Client: My target is a HEAT repeat domain-containing protein from an unclassified Streptomyces, and the site is a largely helical stretch of its surface.

The target sequence is: MSVRPSDDLAAAFARLGGEEDGQVWSDLWDDLCHQESVYDDSFPALPYLAAIATGRSPGEPQEAVLMAGLIASAADDDRRTRYAEEIAVFAVAEQVEESYR

My starting design, an 84-residue minibinder, is: MEELIRRLRRILRELPEVLDGDNVELQRRYLSRLASIHIIYAEAKRAGEVDEEQAEEVDELLRQAREVFEEARRRRRRRRRRRQ

Computed backbone of the complex, before any changes:
Amino acid sequence: MSVRPSDDLAAAFARLGGEEDGQVWSDLWDDLCHQESVYDDSFPALPYLAAIATGRSPGEPQEAVLMAGLIASAADDDRRTRYAEEIAVFAVAEQVEESYR
Amino acid sequence: MEELIRRLRRILRELPEVLDGDNVELQRRYLSRLASIHIIYAEAKRAGEVDEEQAEEVDELLRQAREVFEEARRRRRRRRRRRQ
Repeated sequence: MSVRPSDDLAAAFARLGGEEDGQVWSDLWDDLCHQESVYDDSFPALPYLAAIATGRSPGEPQEAVLMAGLIASAADDDRRTRYAEEIAVFAVAEQVEESYR
Repeated sequence: MEELIRRLRRILRELPEVLDGDNVELQRRYLSRLASIHIIYAEAKRAGEVDEEQAEEVDELLRQAREVFEEARRRRRRRRRRRQ
């Protein structure tokens, strides 16, 4: 049973930007992507991760893009549709990757 | 899948140096590529387009990339304990 409503996610991500970001990210990885497993309640984190990845919210973008990629990789069709814009943020680099070499 | 594997090997080879640096935009680009690979690989697996040998290789490379990332986070956390 998971009880992580959006208020709890907002509070968890609000801890970022301070002096203990390393521990905050460790807690987030444990809660959202434990042992490469992604929970159904992890997907609402994607908007927060996208905001961090684009520099609109405090936090390390490198942590956000990798966590979001793992969460997105577990998505079924419904979640890919629901969070398509957020997932696209994390796939943009692949689309513009060099093909000349 | 062969092109994906080649990209993943290149990322894995370069990632330790990128993560040890201070160029956050470069780090984000490399980790975005890795994130995209996770997504593309998962889609290919669901479609039945990944054979067992390919899956074993990609899974191992992704595991190695994750370990490199976690080690870099641990080093960065130690340096950031206000001991500038």

How do they meet?

Consultant: Every structure and outcome here comes from a prediction model, and none from a binding measurement. On binder helix 2, L31 and L34 rest against target Q62 and L66, and I39 against target A72 and S73. On binder helix 3, F69 lies against target W29, E63 and L66, while R73 forms a salt bridge with target E63.

Client: What happens in the first round, with R7Y, R46Q, R66M and F69R?

Consultant: The set is predicted to be strongly deleterious, leaving no reliable placement for the binder. F69R puts a charge where a ring meets target W29 and L66. That is a plausible cause, but any of the four changes could contribute.

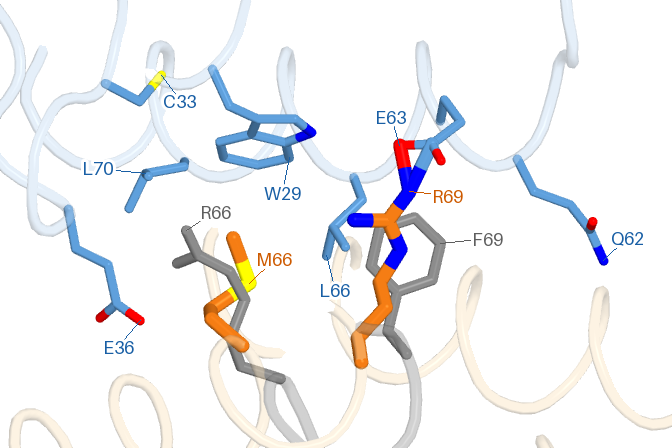
F69R and R66M near target W29, E63 and L66, with old side chains gray, new ones orange and target residues blue. The close-ups each come from a single predicted structure, whose polar contacts are dashed; the text goes by what most predictions agree on, which may be fewer bonds.

Client: And F69A alone?

Consultant: That variant is far less likely to bind, by the model. Alanine cannot cover target W29, E63 and L66 as the ring does, and no dependable complex emerges. The large nonpolar side chain appears to anchor helix 3.

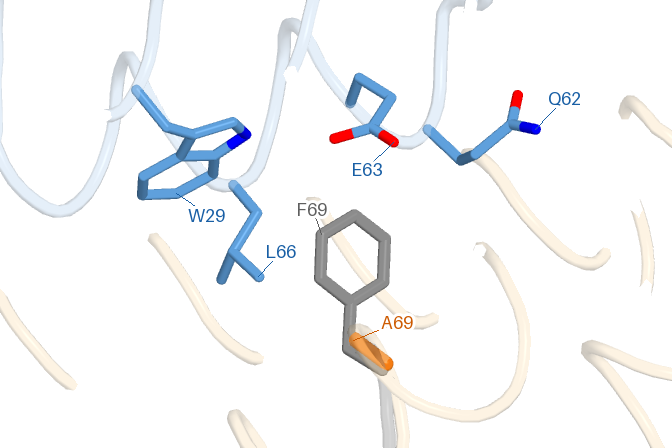
F69A laid onto the earlier pose, beside target W29, Q62, E63 and L66.

Client: What about R46L, on helix 2?

Consultant: It underperforms in silico. Binder R46 lies against target R80 despite their shared positive charge, whereas leucine only grazes target A75 and R80. Binder A35 gains a contact with target V65, but a long polar side chain may suit position 46 better.

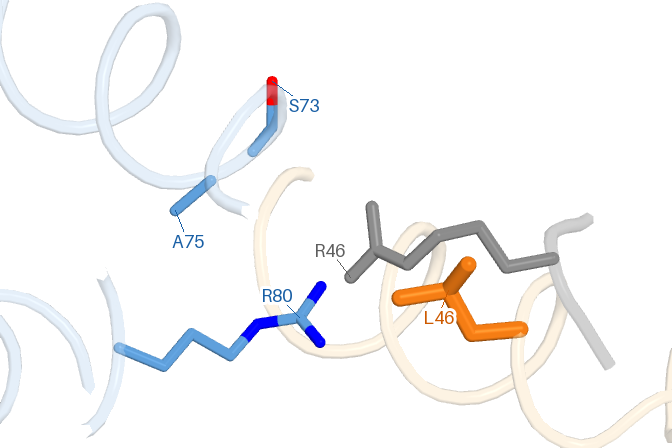
R46L with target S73, A75 and R80.

Client: How does R82F fare?

Consultant: It is predicted to be neutral. At this far end of helix 3, neither arginine nor phenylalanine keeps contact with the target, so the ring has no partner.

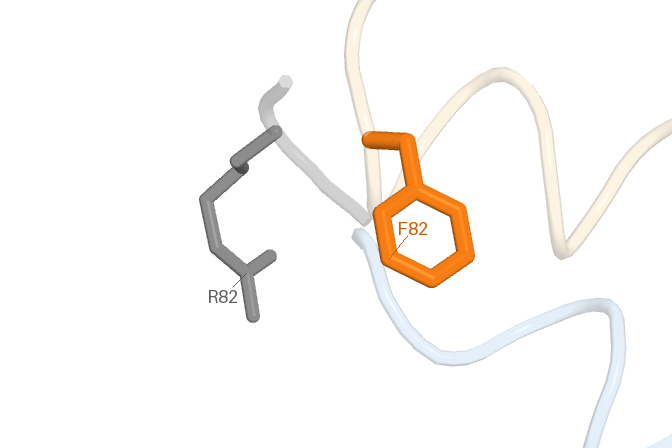
R82F, with no target residue close enough to draw.

Client: And R28W, on helix 2?

Consultant: This one is computed to be unfavorable. Both side chains lie against target P61, but tryptophan loses arginine's hydrogen bond to the backbone of target A53. That loss may outweigh the contact gained between binder A35 and target V65.

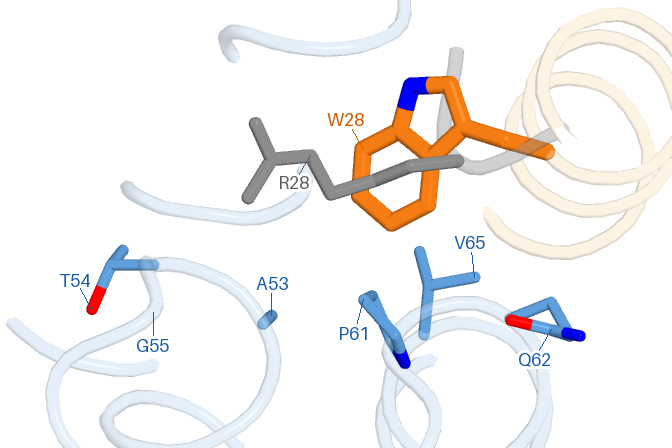
R28W among target A53, P61, Q62 and V65.

Client: What does R46K do?

Consultant: Predicted binding is about the same. Lysine remains near the like charge of target R80 but forms a salt bridge with target D77, and binder A35 again meets target V65. Set beside the leucine result, this suggests that a flexible, positively charged side chain fits here.

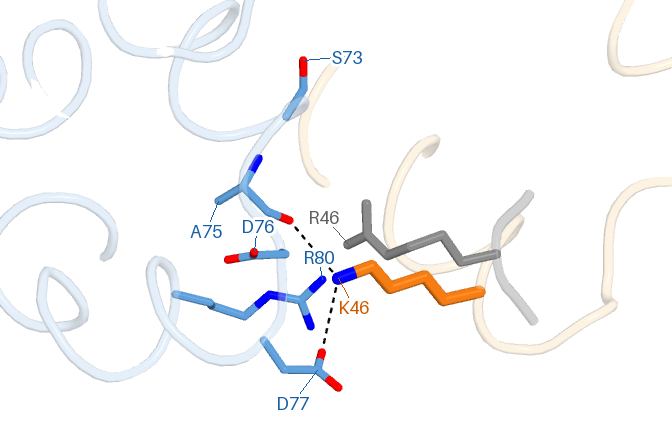
R46K near target D76, D77 and R80.

Client: And R29I?

Consultant: It makes no real difference in silico. Neither residue at this helix 2 position holds on to the target. The contact between binder A35 and target V65 recurs without evident benefit, and the starting design is still the best design so far.

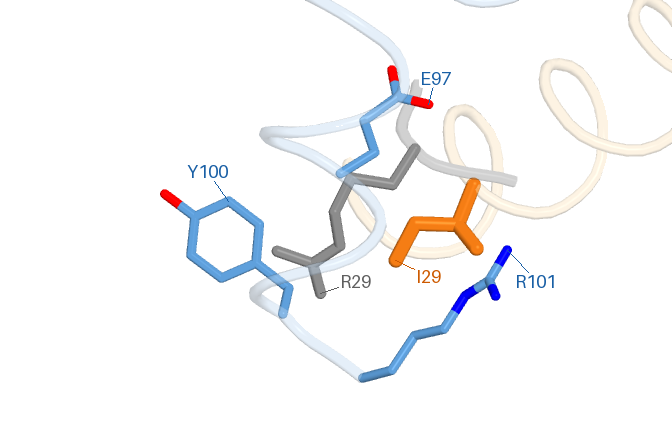
R29I with target E97, Y100 and R101.

Client: The next round combines Q27N, L31Y, I39W and R82L. What is the outcome?

Consultant: The variant is predicted to bind much more weakly, and its position becomes uncertain. Beforehand, binder L31 rests on target Q62, which binder Q27 skims, and binder I39 meets target A72 and S73. Bulky rings at 31 and 39 might crowd helix 2 off the surface, though neither is tested alone.

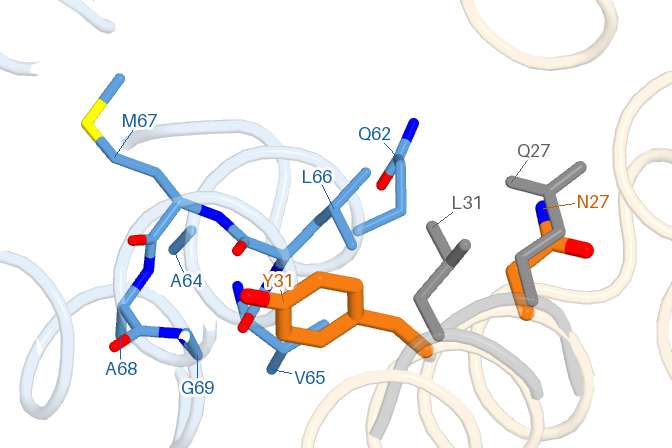
L31Y and Q27N laid onto the earlier pose, near target Q62, V65 and L66.

Client: What about E70M, on helix 3?

Consultant: It is predicted to be beneficial. Glutamate has no lasting target contact, whereas methionine settles against target W29, and its flexible, nonpolar chain probably suits the broad indole ring. Binder R66 also gains contact with target E36, and binder R73 a hydrogen bond to target S26. E70M is carried forward in the best design so far.

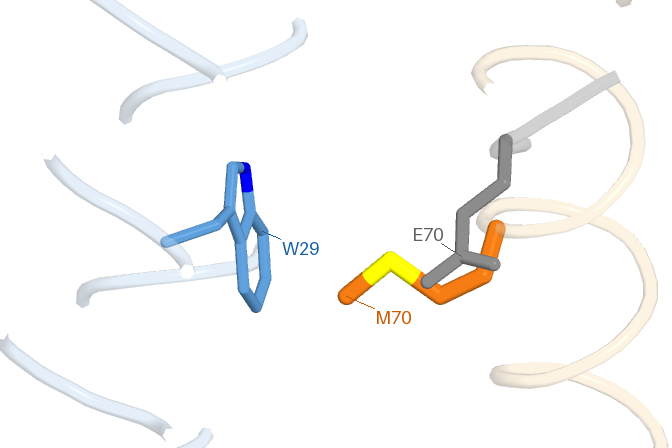
E70M beside target W29.

Client: On that background, how do D20A, R28L, R29L and R66Y do?

Consultant: Together they are computed to be neutral, and are not kept. Position 20 stays out of contact. Binder L28 adds target V65 to its neighbors P61 and Q62, and binder L29 sits more fully on target E97. Binder Y66 trades a salt bridge with target E36 for contact with target L66 and L70. Nonpolar gains may offset the lost charge pair.

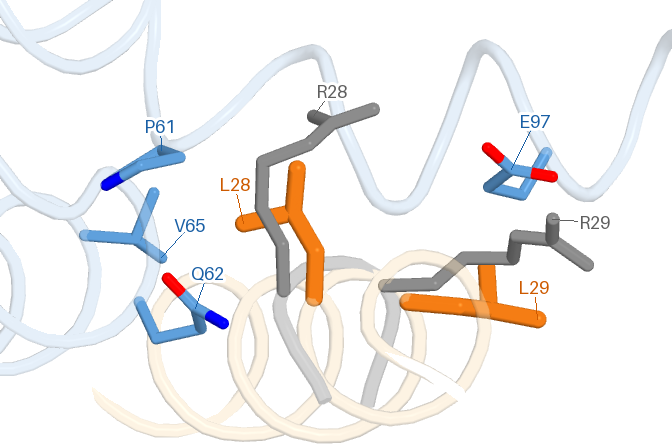
R28L and R29L with target P61, Q62, V65 and E97.

Client: And R7N, L31E, R33L and I37V?

Consultant: They underperform badly in silico, with no trustworthy bound arrangement. In the best design so far, binder R7 and R33 form salt bridges with target E94 and E97, while binder L31 and I37 touch target Q62 and E94. Removing positive charges and adding a negative one probably suits this acidic surface poorly, but the blame cannot be divided.

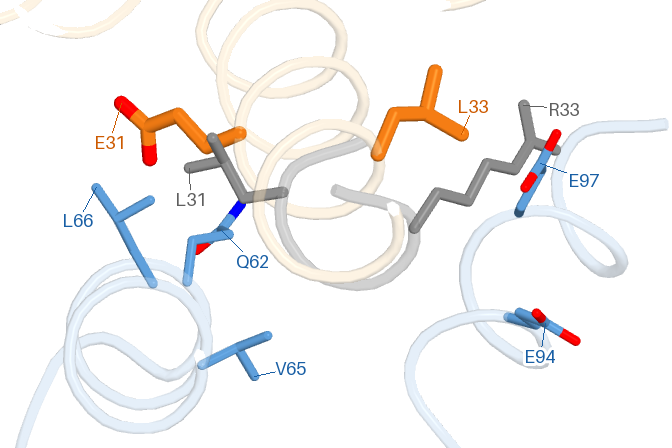
L31E and R33L with target Q62, L66, E94 and E97.

Client: What does R7I do by itself?

Consultant: The model finds binding about equally likely. This helix 1 position exchanges its salt bridge with target E94 for contact with target Y100, so that bridge seems replaceable.

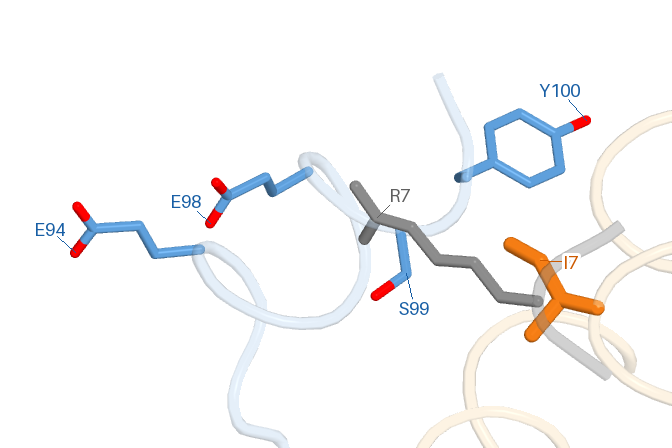
R7I near target E94, E98 and Y100.

Client: And I39A?

Consultant: It is predicted to be neutral. Isoleucine here touches target G69, A72, F90 and A91, and alanine keeps none of those contacts. The binder also sits differently, so the contacts do not explain why the loss is tolerated.

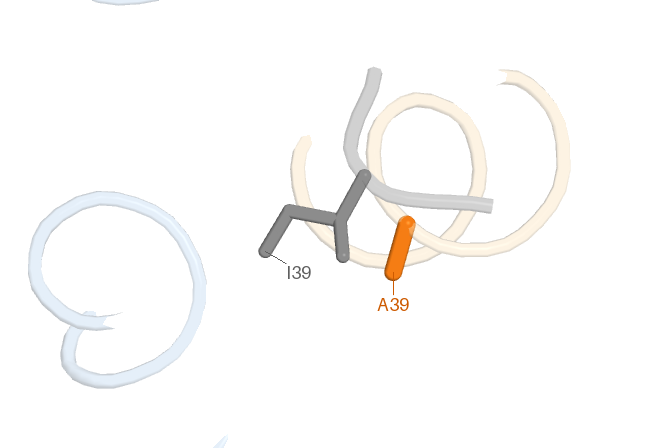
I39A, with no target residue near enough to show.

Client: How about L34I, R46D, R73K and R80L?

Consultant: Computed binding is little altered, again with the binder repositioned. Binder residue 34 leaves target L66, and D46 has no stable partner. Binder K73 lies on target W29 in place of arginine's polar links to target S26 and E63, while binder L80 brushes E63. The shift makes individual changes hard to interpret, and none is kept.

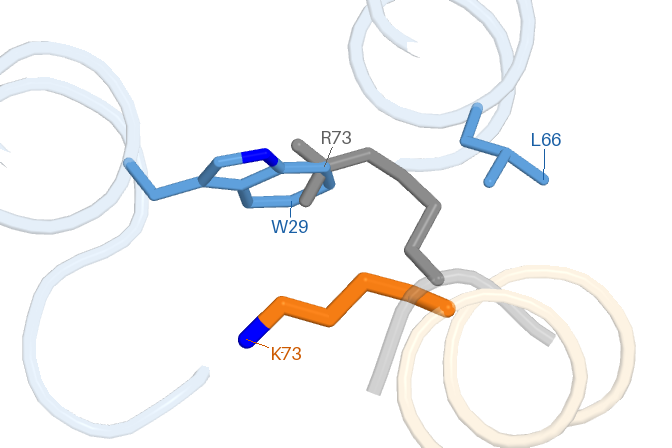
R73K with target W29 and L66, the old binder laid onto the new pose.

Client: What comes of R7V, S36A, R77L and R80Y?

Consultant: This variant is predicted to bind far more tightly, and becomes the best design so far. Binder V7 meets target E98 instead of pairing with E94. Binder A36 rests on target Q95, giving up serine's hydrogen bonds to the target backbone at A91 and E94.

On helix 3, L77 lies against target G22 in place of hydrogen bonds to target Q23 and S26, and Y80 hydrogen bonds to the backbone of target E19, where arginine only skimmed G22. Binder E3 also gains contacts with target E97 and E98. Glycine leaves room for a nonpolar neighbor, and alanine favors a helix, so both fits may help, but no single change can take the credit.

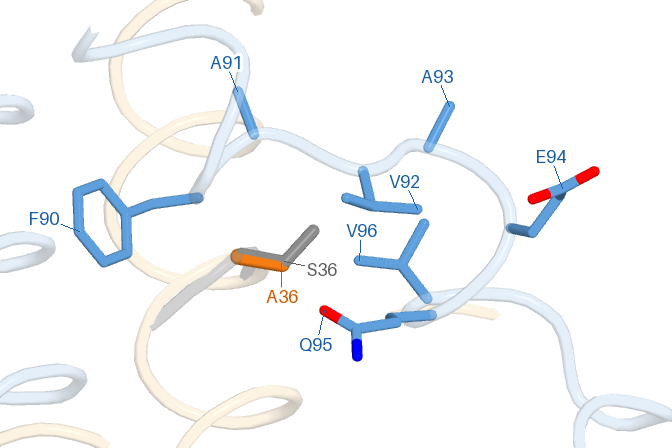
S36A among target F90, A91, E94 and Q95.

Client: With those four carried forward, what about R10G, A36V, R73K and Y80H?

Consultant: The combination is computed to be highly unfavorable. Binder K73 keeps the salt bridge with target E63 but loses target W29, and binder V36 shifts from target Q95 to E94. Binder H80 retains the bond to target E19. R10G removes a like charge near target R101, yet glycine may loosen helix 1, which would fit binder E3 losing its contacts. The cause is not isolated.

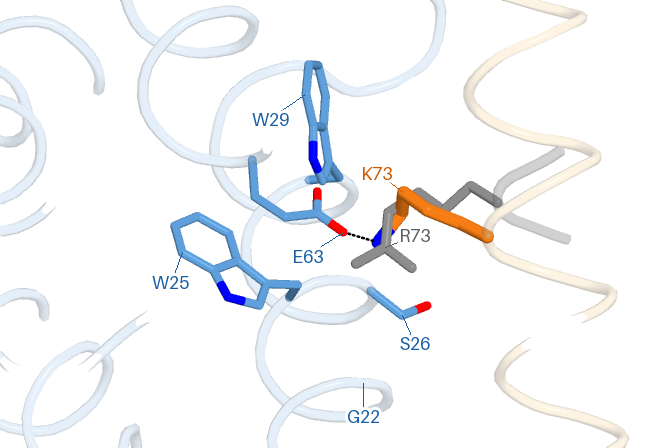
R73K with target S26, W29 and E63.

Client: And L34V?

Consultant: It comes out neutral in silico and is not kept. Valine still reaches target L66 from helix 2, so a smaller nonpolar side chain seems sufficient.

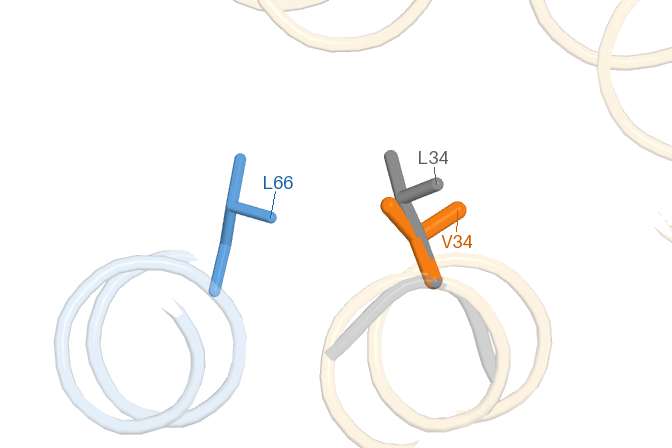
L34V beside target L66.

Client: Which design is best overall?

Consultant: The one carrying R7V, S36A, E70M, R77L and R80Y, which far outperforms the start in silico and has a confidently predicted interface.

Its sequence is: MEELIRVLRRILRELPEVLDGDNVELQRRYLSRLAAIHIIYAEAKRAGEVDEEQAEEVDELLRQAREVFMEARRRRLRRYRRRQ

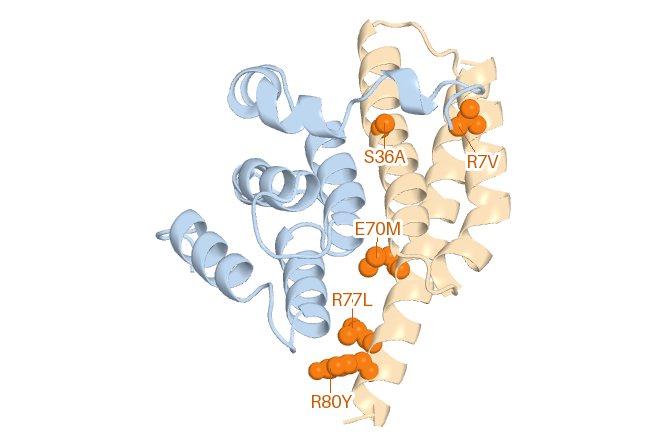
The whole final complex, with the target pale blue, the binder pale orange and side chains that differ from the start as orange spheres.

Client: So what does this target want from a binder?

Consultant: The predictions favor nonpolar cover over target W29 and L66. The clearest evidence, from single changes, supports phenylalanine at binder position 69 and methionine at 70. Nearby, binder R66 and R73 pair with target E36 and E63, and either leucine or valine serves at 34. Binder V7, A36, L77 and Y80 are favored as a group, reaching target E98 and Q95 on one side and G22 and E19 on the other.

On the binder's helix 2, arginine fares better than tryptophan at 28, and arginine or lysine better than leucine at 46. The predictions argue against removing the ring at 69. More tentatively, since these changes come in groups, they also discourage bulky rings at 31 and 39, glycine within helix 1, and a shift toward negative charge facing the target's acidic surface.